The target is the bacterial outer membrane lipoprotein carrier protein LolA.

Target sequence: MISVLLAVLLLVSIKQADPNQKYLDYLSNSLVNHNGVRMEIKWSQIDGDRVWSQIGIIELIGKKRFFLDTDQQSIKIDSNLIVTYYKSEDGKIIYDTLIEGSYDVFDFLSGDFSGFIITNSTANRESIQLDYYMDALNIMGKIWIKQKLYEPIKFTIGINPERKEQYIEVDIISYTPISDIPLFNSFNPKAEEVIDLRE

Starting minibinder: KVFNFRTFFKFNLPYPKEFAEGFDEMVEAVKKSDDEETFRLFKKWFLNYLNKQFGKETVKRMGFTDEIYRKYFRFFVAVYK

Structure prediction before any mutation:
């Protein structure tokens, strides 16, 4: 009885495998199969010839455990708590809570792709390009992952479906599993102005 | 489904103001007051910004309530006041 049931489960799994789904599974494993990851990123907002960019460090520690550090601000998310530190001359710390169901552009980096529909994949020697659509958010774009290790290289987010020249691009400049004390843990900002918006 | 711009970077737009048209005026307004009139101005301005960035259909799917606009307003005031 156990052997027959196990064989049936194996057959169902093998027959239902989607080739494009395997790439999402590989990417998800590269993002979550360790004690956290530190990434150097370049974030760009693009509208035709107009480009605005920032560079920063992201640490993804776990589900809803995230740290972003740029020269202008730091953001720590720990469950429903958000701590924002603005690095102006006197500094400002804002405590807040997540709005339930809110979208964060870095949710892609959490490794949960359950709402993604891959519409095409294109592979070359160095990378695999996945074209995706998220119907619930009316978002489409592309994800690039490396061959072999399937770690993320870049992704784009088409935030306005009526204007294809307008999108967000995130370049993953470096990707390093965390083996030291995370910036997430050592973040303890000081500022003259502290504002608490928590209920 | 709701976008939460509080987890994005601060609006630092090094390019043309049509993405954030009226931003400087809105910052000056919240420095003067955070009353109900200022909230109404913020909501109108923010909705226009959202429509330009995401398109009207996507903004409709966001389904922002007054409660959500007030959370963004409180955050905007906290940042710029």
């Amino acid at each position: 009885m156990i052997s027959v049931l196990l064989a049936v489960l194996l057959l169902v799994s093998i027959k239902q495998a989607d080739p494009n789904q395997k790439y999402l599974d590989y990417l998800s494993n590269s993002l979550v199969n360790h004690n956290g990851v530190r990434m150097e990123i370049k974030w760009s907002q693009i509208d035709g010839d107009r480009v605005w960019s920032q560079i920063g460090i992201i640490e993804l520690i776990g589900k809803k455990r995230f740290f972003l550090d740029t020269d202008q601000q730091s953001i720590k998310i720990d469950s429903n708590l958000i701590v924002t530190y603005y690095k102006s001359e006197d500094g400002k710390i804002i405590y807040d809570t997540l709005i339930e169901g809110s979208y964060d552009v870095f949710d892609f980096l959490s490794g949960d792709f359950s709402g993604f529909i891959i519409t095409n994949s294109t592979a070359n020697r160095e990378s695999i390009q996945l074209d995706y659509y998220m119907d619930a958010l009316n978002i489409m774009g592309k994800i690039w992952i490396k061959q072999k290790l399937y770690e993320p290289i870049k992704f784009t987010i088409g935030i306005n479906p009526e204007r294809k020249e307008q999108y967000i691009e995130v370049d993953i400049i470096s990707y390093t599993p965390i083996s030291d004390i995370p910036l997430f843990n050592s973040f303890n900002p000081k500022a003259e102005e502290v504002i608490d918006l928590r209920e | 489904k709701v976008f939460n711009f509080r987890t994005f970077f601060k609006f630092n737009l090094p390019y043309p103001k049509e993405f954030a048209e009226g931003f400087d005026e809105m910052v000056e307004a919240v420095k003067k007051s955070d009353d109900e009139e200022t909230f109404r101005l913020f909501k109108k301005w923010f909705l226009n910004y959202l429509n330009k960035q995401f398109g009207k259909e996507t903004v409709k799917r966001m389904g922002f309530t007054d409660e959500i606009y007030r959370k963004y307003f409180r955050f905007f005031v906290a940042v710029y006041k």

All structures and binding outcomes here are computed predictions, not measurements.

The first design carries A78F and Y80A, in helix 5. Ala78 rests against target Ile195 and Leu197 and hydrogen-bonds through its backbone to target Lys92, which binder Tyr80 only grazes. The design ranks about level with the start, which remains the parent. Phe78 trades target Leu197 for Ile94, Glu193 and Val194, perhaps an even exchange, while Ala80 makes no lasting contact.

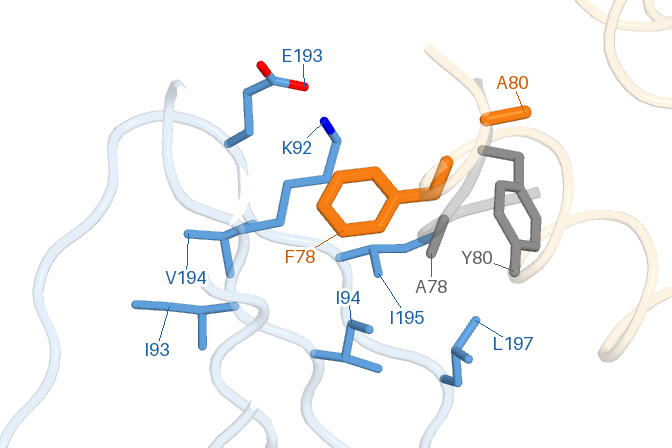
A78F and Y80A near target Lys92, Ile94 and Ile195, with old side chains gray, new ones orange and target residues blue. Here and below, any dashes link polar atoms that lie close in one sampled model; the discussion ignores those that don't recur across predictions.

Next come N12S and A78R. Binder Asn12 lies against target Trp52, and Ala78 against target Ile195 and Leu197. This design is predicted to bind far worse. Ser12 just brushes target Gln45, and Arg78 keeps only target Ile195. Lost packing or a charge beside a hydrophobic patch could be responsible.

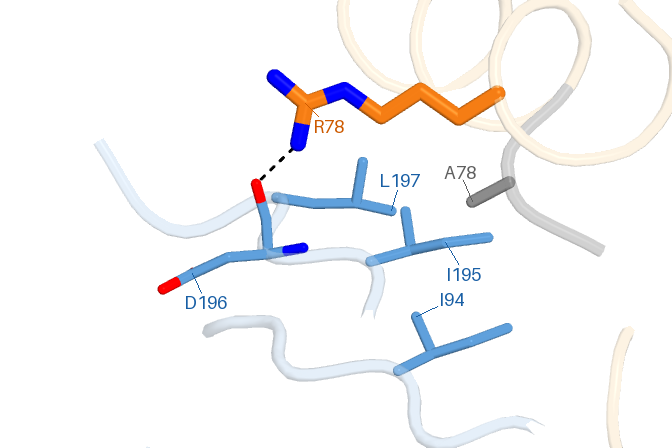
A78R beside target Ile94, Ile195 and Leu197.

R6G and V79E replace Arg6, which forms a salt bridge with target Asp96 and leans on Ile99, and Val79, which meets target Tyr86 and Lys92. The pair ranks lower. Gly6 holds no contact, and Glu79 hardly reaches target Lys92. Both sites give up packing, and glycine may also loosen helix 1.

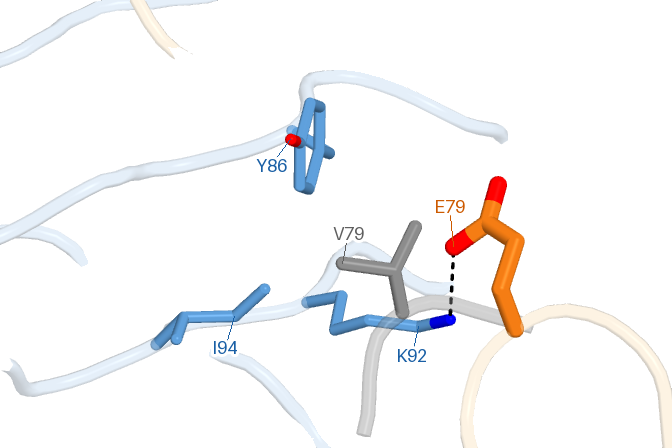
V79E near target Tyr86, Lys92 and Ile94.

R6Y and F8Y both fall in helix 1, where Arg6 pairs with target Asp96 and Phe8 sits against target Trp43 and Val105. Predicted binding is far better, and this design becomes the parent. Tyr6 hydrogen-bonds to target Asp96, keeps Ile99 and adds Ile82, while its backbone bonds to Asp104. Tyr8 retains the old packing, reaches target Ile168 and hydrogen-bonds to Gln45. Tyrosine probably suits these mixed surfaces by offering both a ring and a hydroxyl, though the credit cannot be divided.

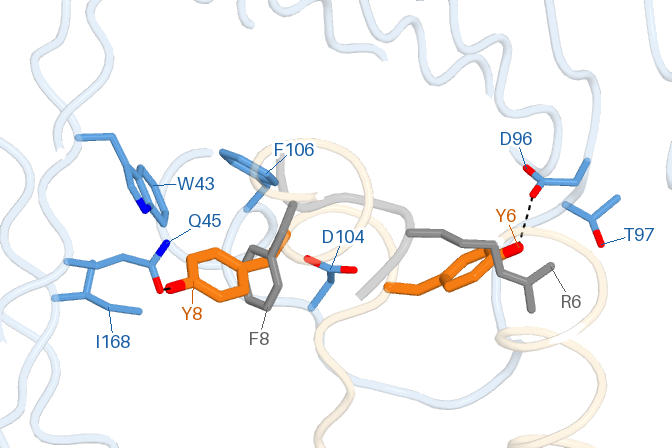
R6Y and F8Y among target Trp43, Gln45, Asp96 and Ile168.

K52N and A78L alter Lys52, whose backbone bonds to target Asn160, and Ala78, now nestled against target Ile94, Ile195 and Leu197. The result ranks far lower. Asn52 keeps its backbone bond and adds target Gln166, but Leu78 loses target Ile94, and binder Tyr6 slips off target Ile99. Leucine may seat helix 5 differently, though bulk alone is an unlikely cause, since phenylalanine was tolerated here.

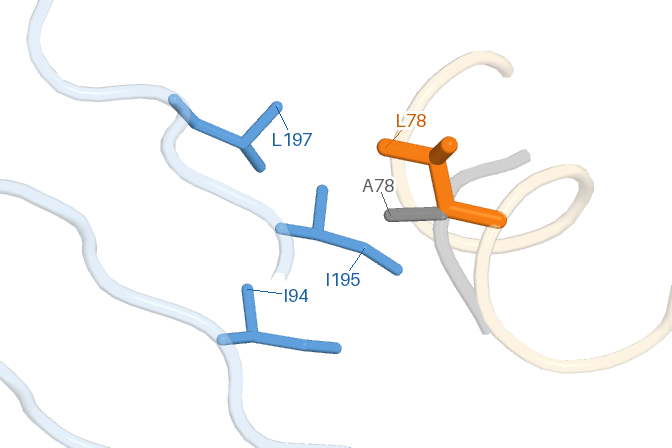
A78L beside target Ile94, Ile195 and Leu197.

F54W and G55S sit at the end of helix 3. Phe54 touches target Ile159, and Gly55 skims target Asn160 and Glu162. The ranking is essentially unchanged, so the parent stays. Trp54 spreads onto target Ile139 and Ile168, and Ser55 meets target Asn160. Contacts lost at binder Phe3, Lys10 and Phe11 may cancel those gains.

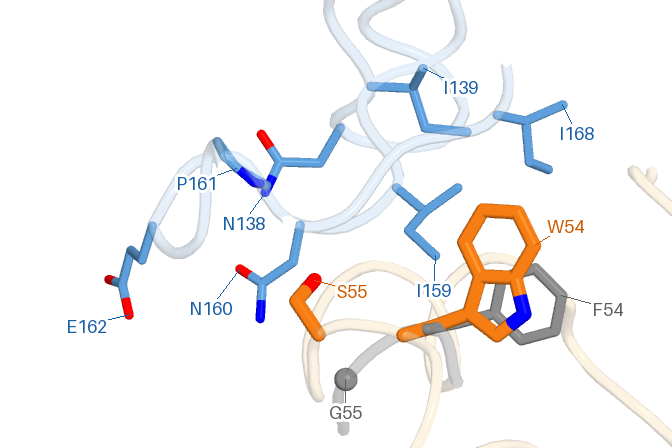
F54W and G55S near target Ile139, Ile159 and Asn160.

Y6K comes with T7I. Tyr6 covers target Ile82, Asp96 and Ile99, while Thr7 contacts target Phe66, Ile77 and Phe106 and hydrogen-bonds to Asp104. The design is predicted to bind worse. Lys6 makes a salt bridge with target Asp96 but gives up the ring's packing, and Ile7 fits against target Ile77 and Phe106 without bonding to Asp104. Charge pairing apparently does not make up for these losses.

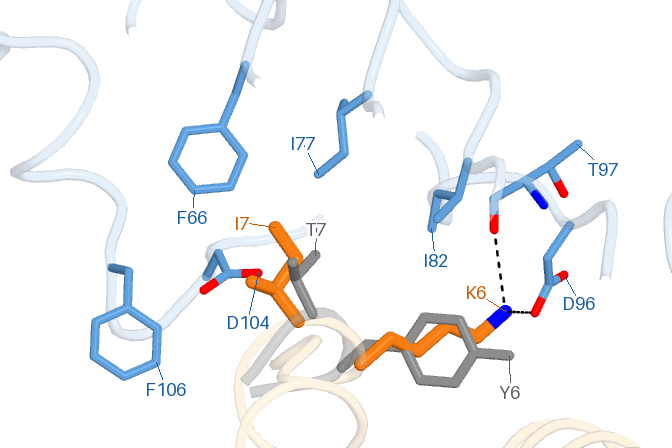
Y6K and T7I among target Ile77, Ile82, Asp96 and Asp104.

T7I then appears with F19Y. Thr7 again starts beside target Ile77, Asp104 and Phe106, and Phe19 lies on target Arg50. This combination ranks higher and becomes the parent. Ile7 now reaches target Ile82 and Leu98 as well, keeping the backbone bond to Asp104, and Tyr19 adds target Trp52. Fuller nonpolar packing at either site could explain the gain, which also suggests that Y6K was the liability in the previous design.

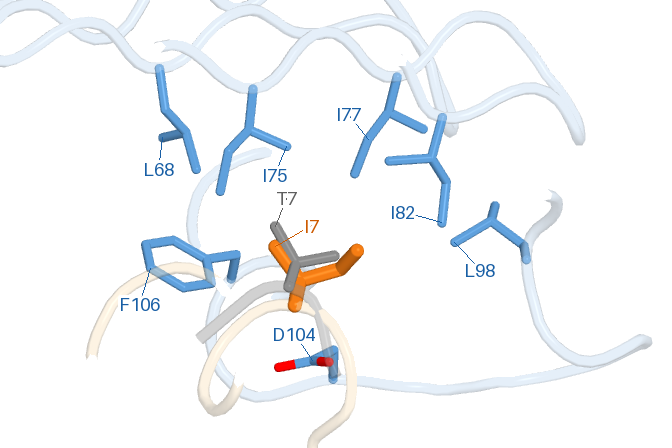
T7I among target Ile77, Ile82, Leu98 and Phe106.

N4T and F64L are both loop mutations. Asn4 touches target Ile99 and pairs backbone to backbone with Tyr103, whereas Phe64 has no persistent target contact. Predicted binding is worse. Thr4 keeps the backbone pairing but leaves target Ile99, and binder Lys1 loses target Tyr103 and Asp112. Leu64 stays off the interface, so any effect it has may come through the binder's fold.

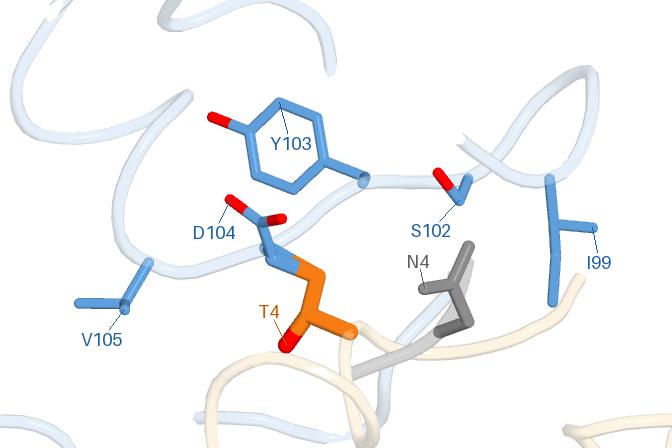
N4T near target Ile99, Ser102 and Tyr103.

In the design with K10E and F54L, the outgoing Lys10 forms a salt bridge with target Asp96, bonds to Thr84 and Tyr86, and lies along Ile82. Binder Phe54 rests on target Ile159. The design ranks lower. Leu54 preserves its contact, but Glu10 merely grazes target Gln45, and the binder shifts position. Repulsion from target Asp96 is a plausible cause.

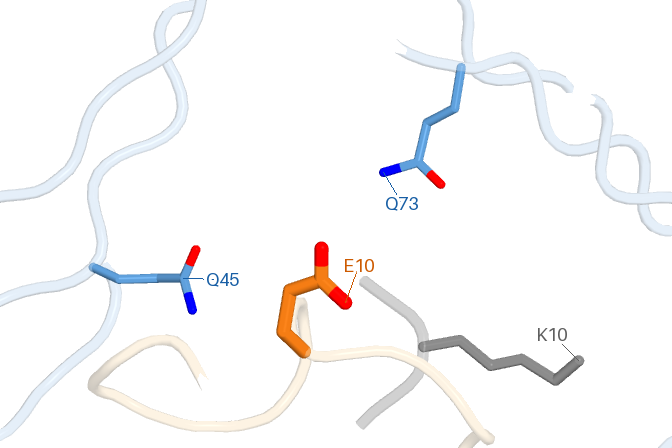
K10E near target Gln45 and Gln73, with the old binder laid onto the new pose.

K52L and K56H exchange lysines whose backbones bond to target Asn160 and Glu162, respectively. The pair is predicted to bind worse. Both bonds survive, so the local contacts do not explain it. Removing positive charge near an acidic loop of the target may contribute.

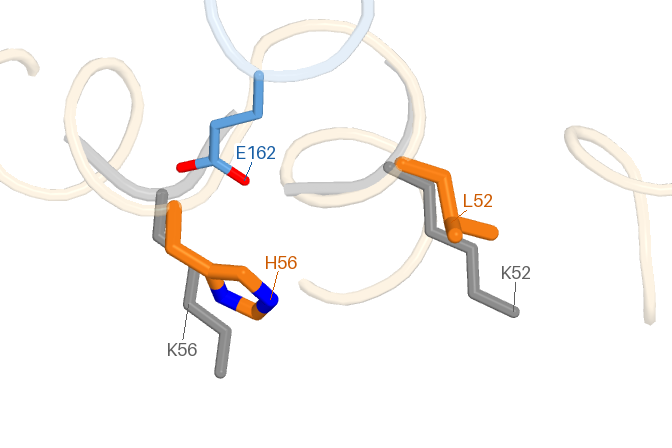
K52L and K56H with target Glu162.

P14K and F54H replace Pro14, which lies against target Gln72 and Tyr86, and Phe54, on target Ile159. There is little change in rank, and the parent is kept. Lys14 retains target Tyr86, while His54 swaps packing for a hydrogen bond to the backbone of target Ile159. Both positions seem fairly accommodating.

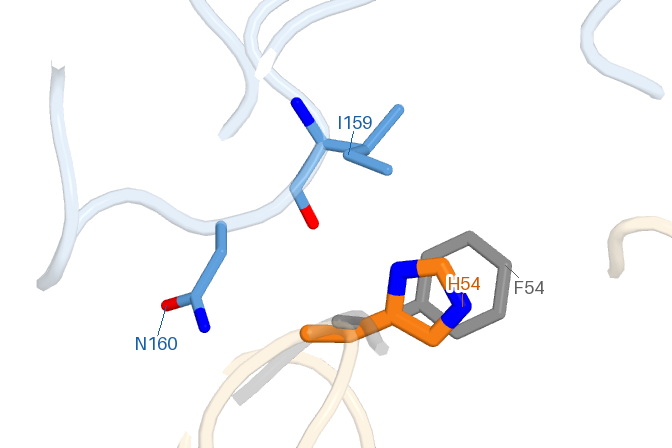
F54H beside target Ile159 and Asn160.

N4V and K71Y involve residues that both touch target Ile99. Asn4 also pairs with the backbone of target Tyr103, and Lys71 hydrogen-bonds to target Thr97. This design ranks far lower. Val4 touches only target Ser102, and Tyr71 trades target Thr97 for Asp96. With backbone bonds lost at binder positions 2 and 4, a displaced N-terminal segment may account for the drop, though either mutation could drive it.

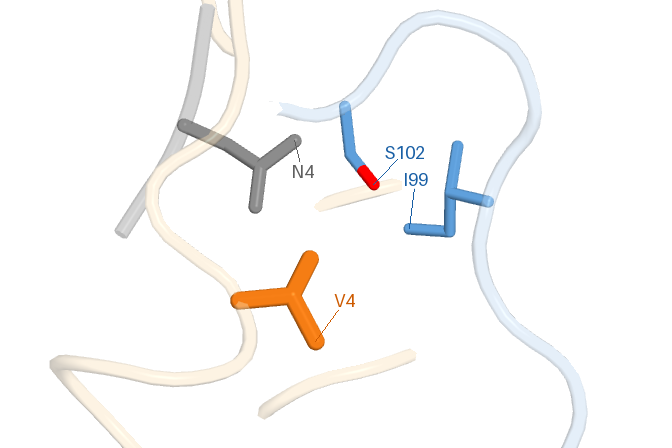
N4V near target Ile99 and Ser102, with the old binder laid onto the new pose.

K10M and Y72L change Lys10, the partner of target Thr84 and Asp96, and Tyr72, which only brushes target Ile99. The prediction is for worse binding. Met10 still lies on target Ile82 and gains a backbone bond to Gln73, while Leu72 makes no regular contact. As with glutamate at position 10, the lysine's salt bridge and hydrogen bonds disappear, suggesting that its charged tip matters.

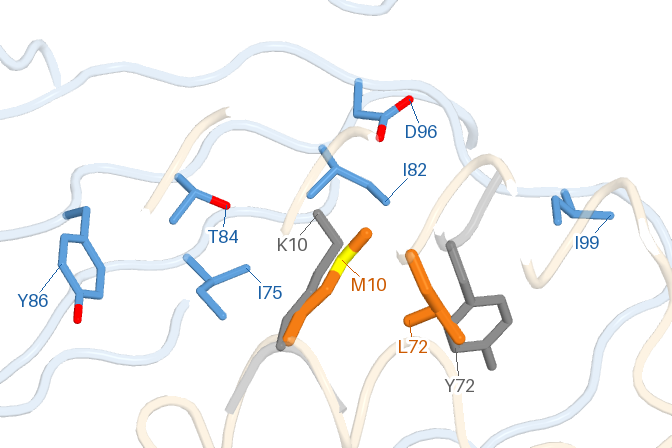
K10M and Y72L near target Ile82, Thr84, Asp96 and Ile99.

Y6N and N12E act on Tyr6, which engages target Ile82, Asp96 and Asp104, and Asn12, now only lightly touching target Trp43 and Gln45. Together they rank lower. Asn6 keeps just target Ile82, Glu12 finds no firm partner, and binder Ile7 loses target Ile82 and Leu98. The ring at position 6 may help seat its neighbor too.

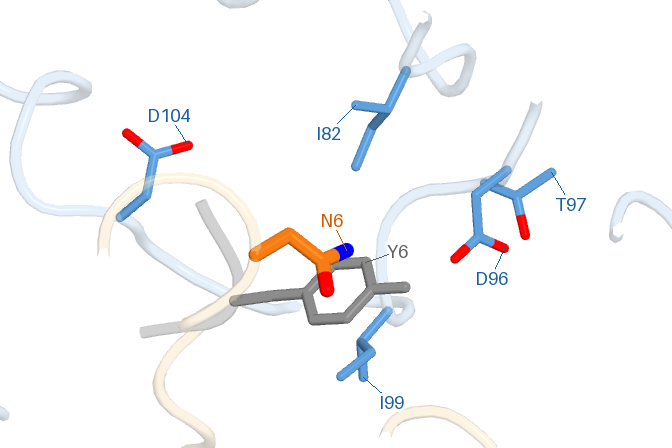
Y6N near target Ile82, Asp96 and Asp104.

N4T is now combined with P16I. Asn4 contacts target Ile99 and Tyr103, while Pro16, in helix 1, has no stable target contact. The design is predicted to bind better and becomes the parent. Thr4 only skims the target and Ile16 stays clear of it, so their own contacts do not explain the gain. Elsewhere, binder Lys1 exchanges target Asp112 for Ser114, binder Val2 packs against target Gly101, and binder Phe11 reaches target Ile75. Since N4T ranked lower alongside F64L, removing a proline from the helix may be what helps, but neither mutation is tested alone.

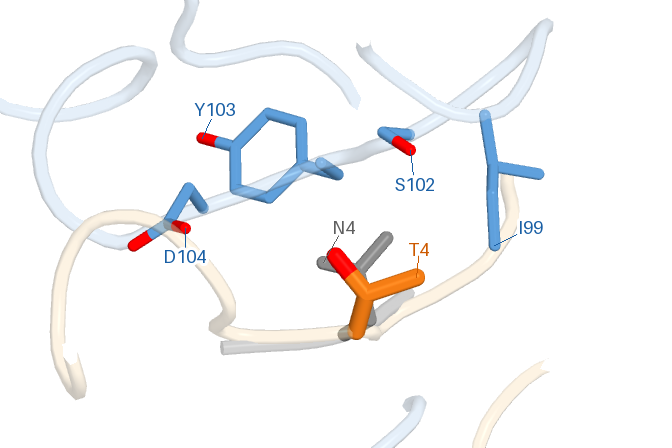
N4T beside target Ile99, Ser102, Tyr103 and Asp104.

This last design is the best overall. It carries N4T, R6Y, T7I, F8Y, P16I and F19Y, ranks far higher than the start, and has a confidently predicted interface.

Final sequence: KVFTFYIYFKFNLPYIKEYAEGFDEMVEAVKKSDDEETFRLFKKWFLNYLNKQFGKETVKRMGFTDEIYRKYFRFFVAVYK

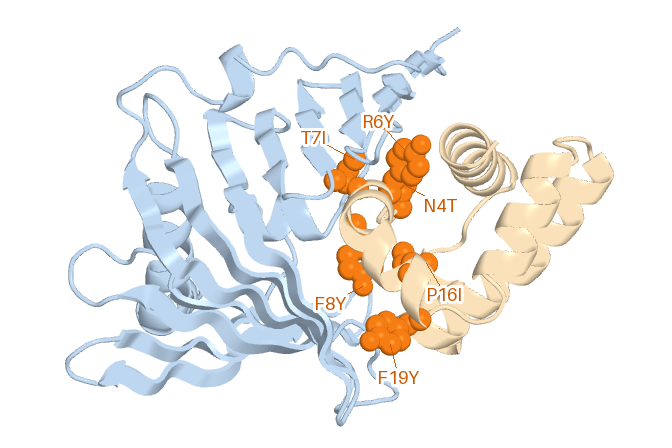
The final complex, with the target pale blue, the binder pale orange and side chains that differ from the start as orange spheres.

Against LolA, the predictions favor a binder anchored by helix 1, with nonpolar packing and hydrogen bonds side by side. That means tyrosine at position 6 for target Ile82 and Asp96, isoleucine at 7 for target Ile77, Leu98 and Phe106, and tyrosine at 8 for target Trp43 and Gln45. Lysine at 10 complements target Thr84 and Asp96. Binder Phe11 sits among target Trp43, Leu68 and Ile75, and aromatic residues at 15 and 19 meet target Trp52. Because mutations come in pairs, each individual preference is an inference.

Around this core, the favored designs pair their N-terminal backbone with target Gly101 and Tyr103, keep Lys71 by target Thr97, and lay nonpolar Phe75, Ala78 and Val79 across the surface around target Ile94. Position 54 accepts other aromatic rings without clear gain, and position 16 may do better without proline. The predictions argue against losing the ring at 6 or the lysines at 10, 52 and 71, and against putting charge at 78 or 79.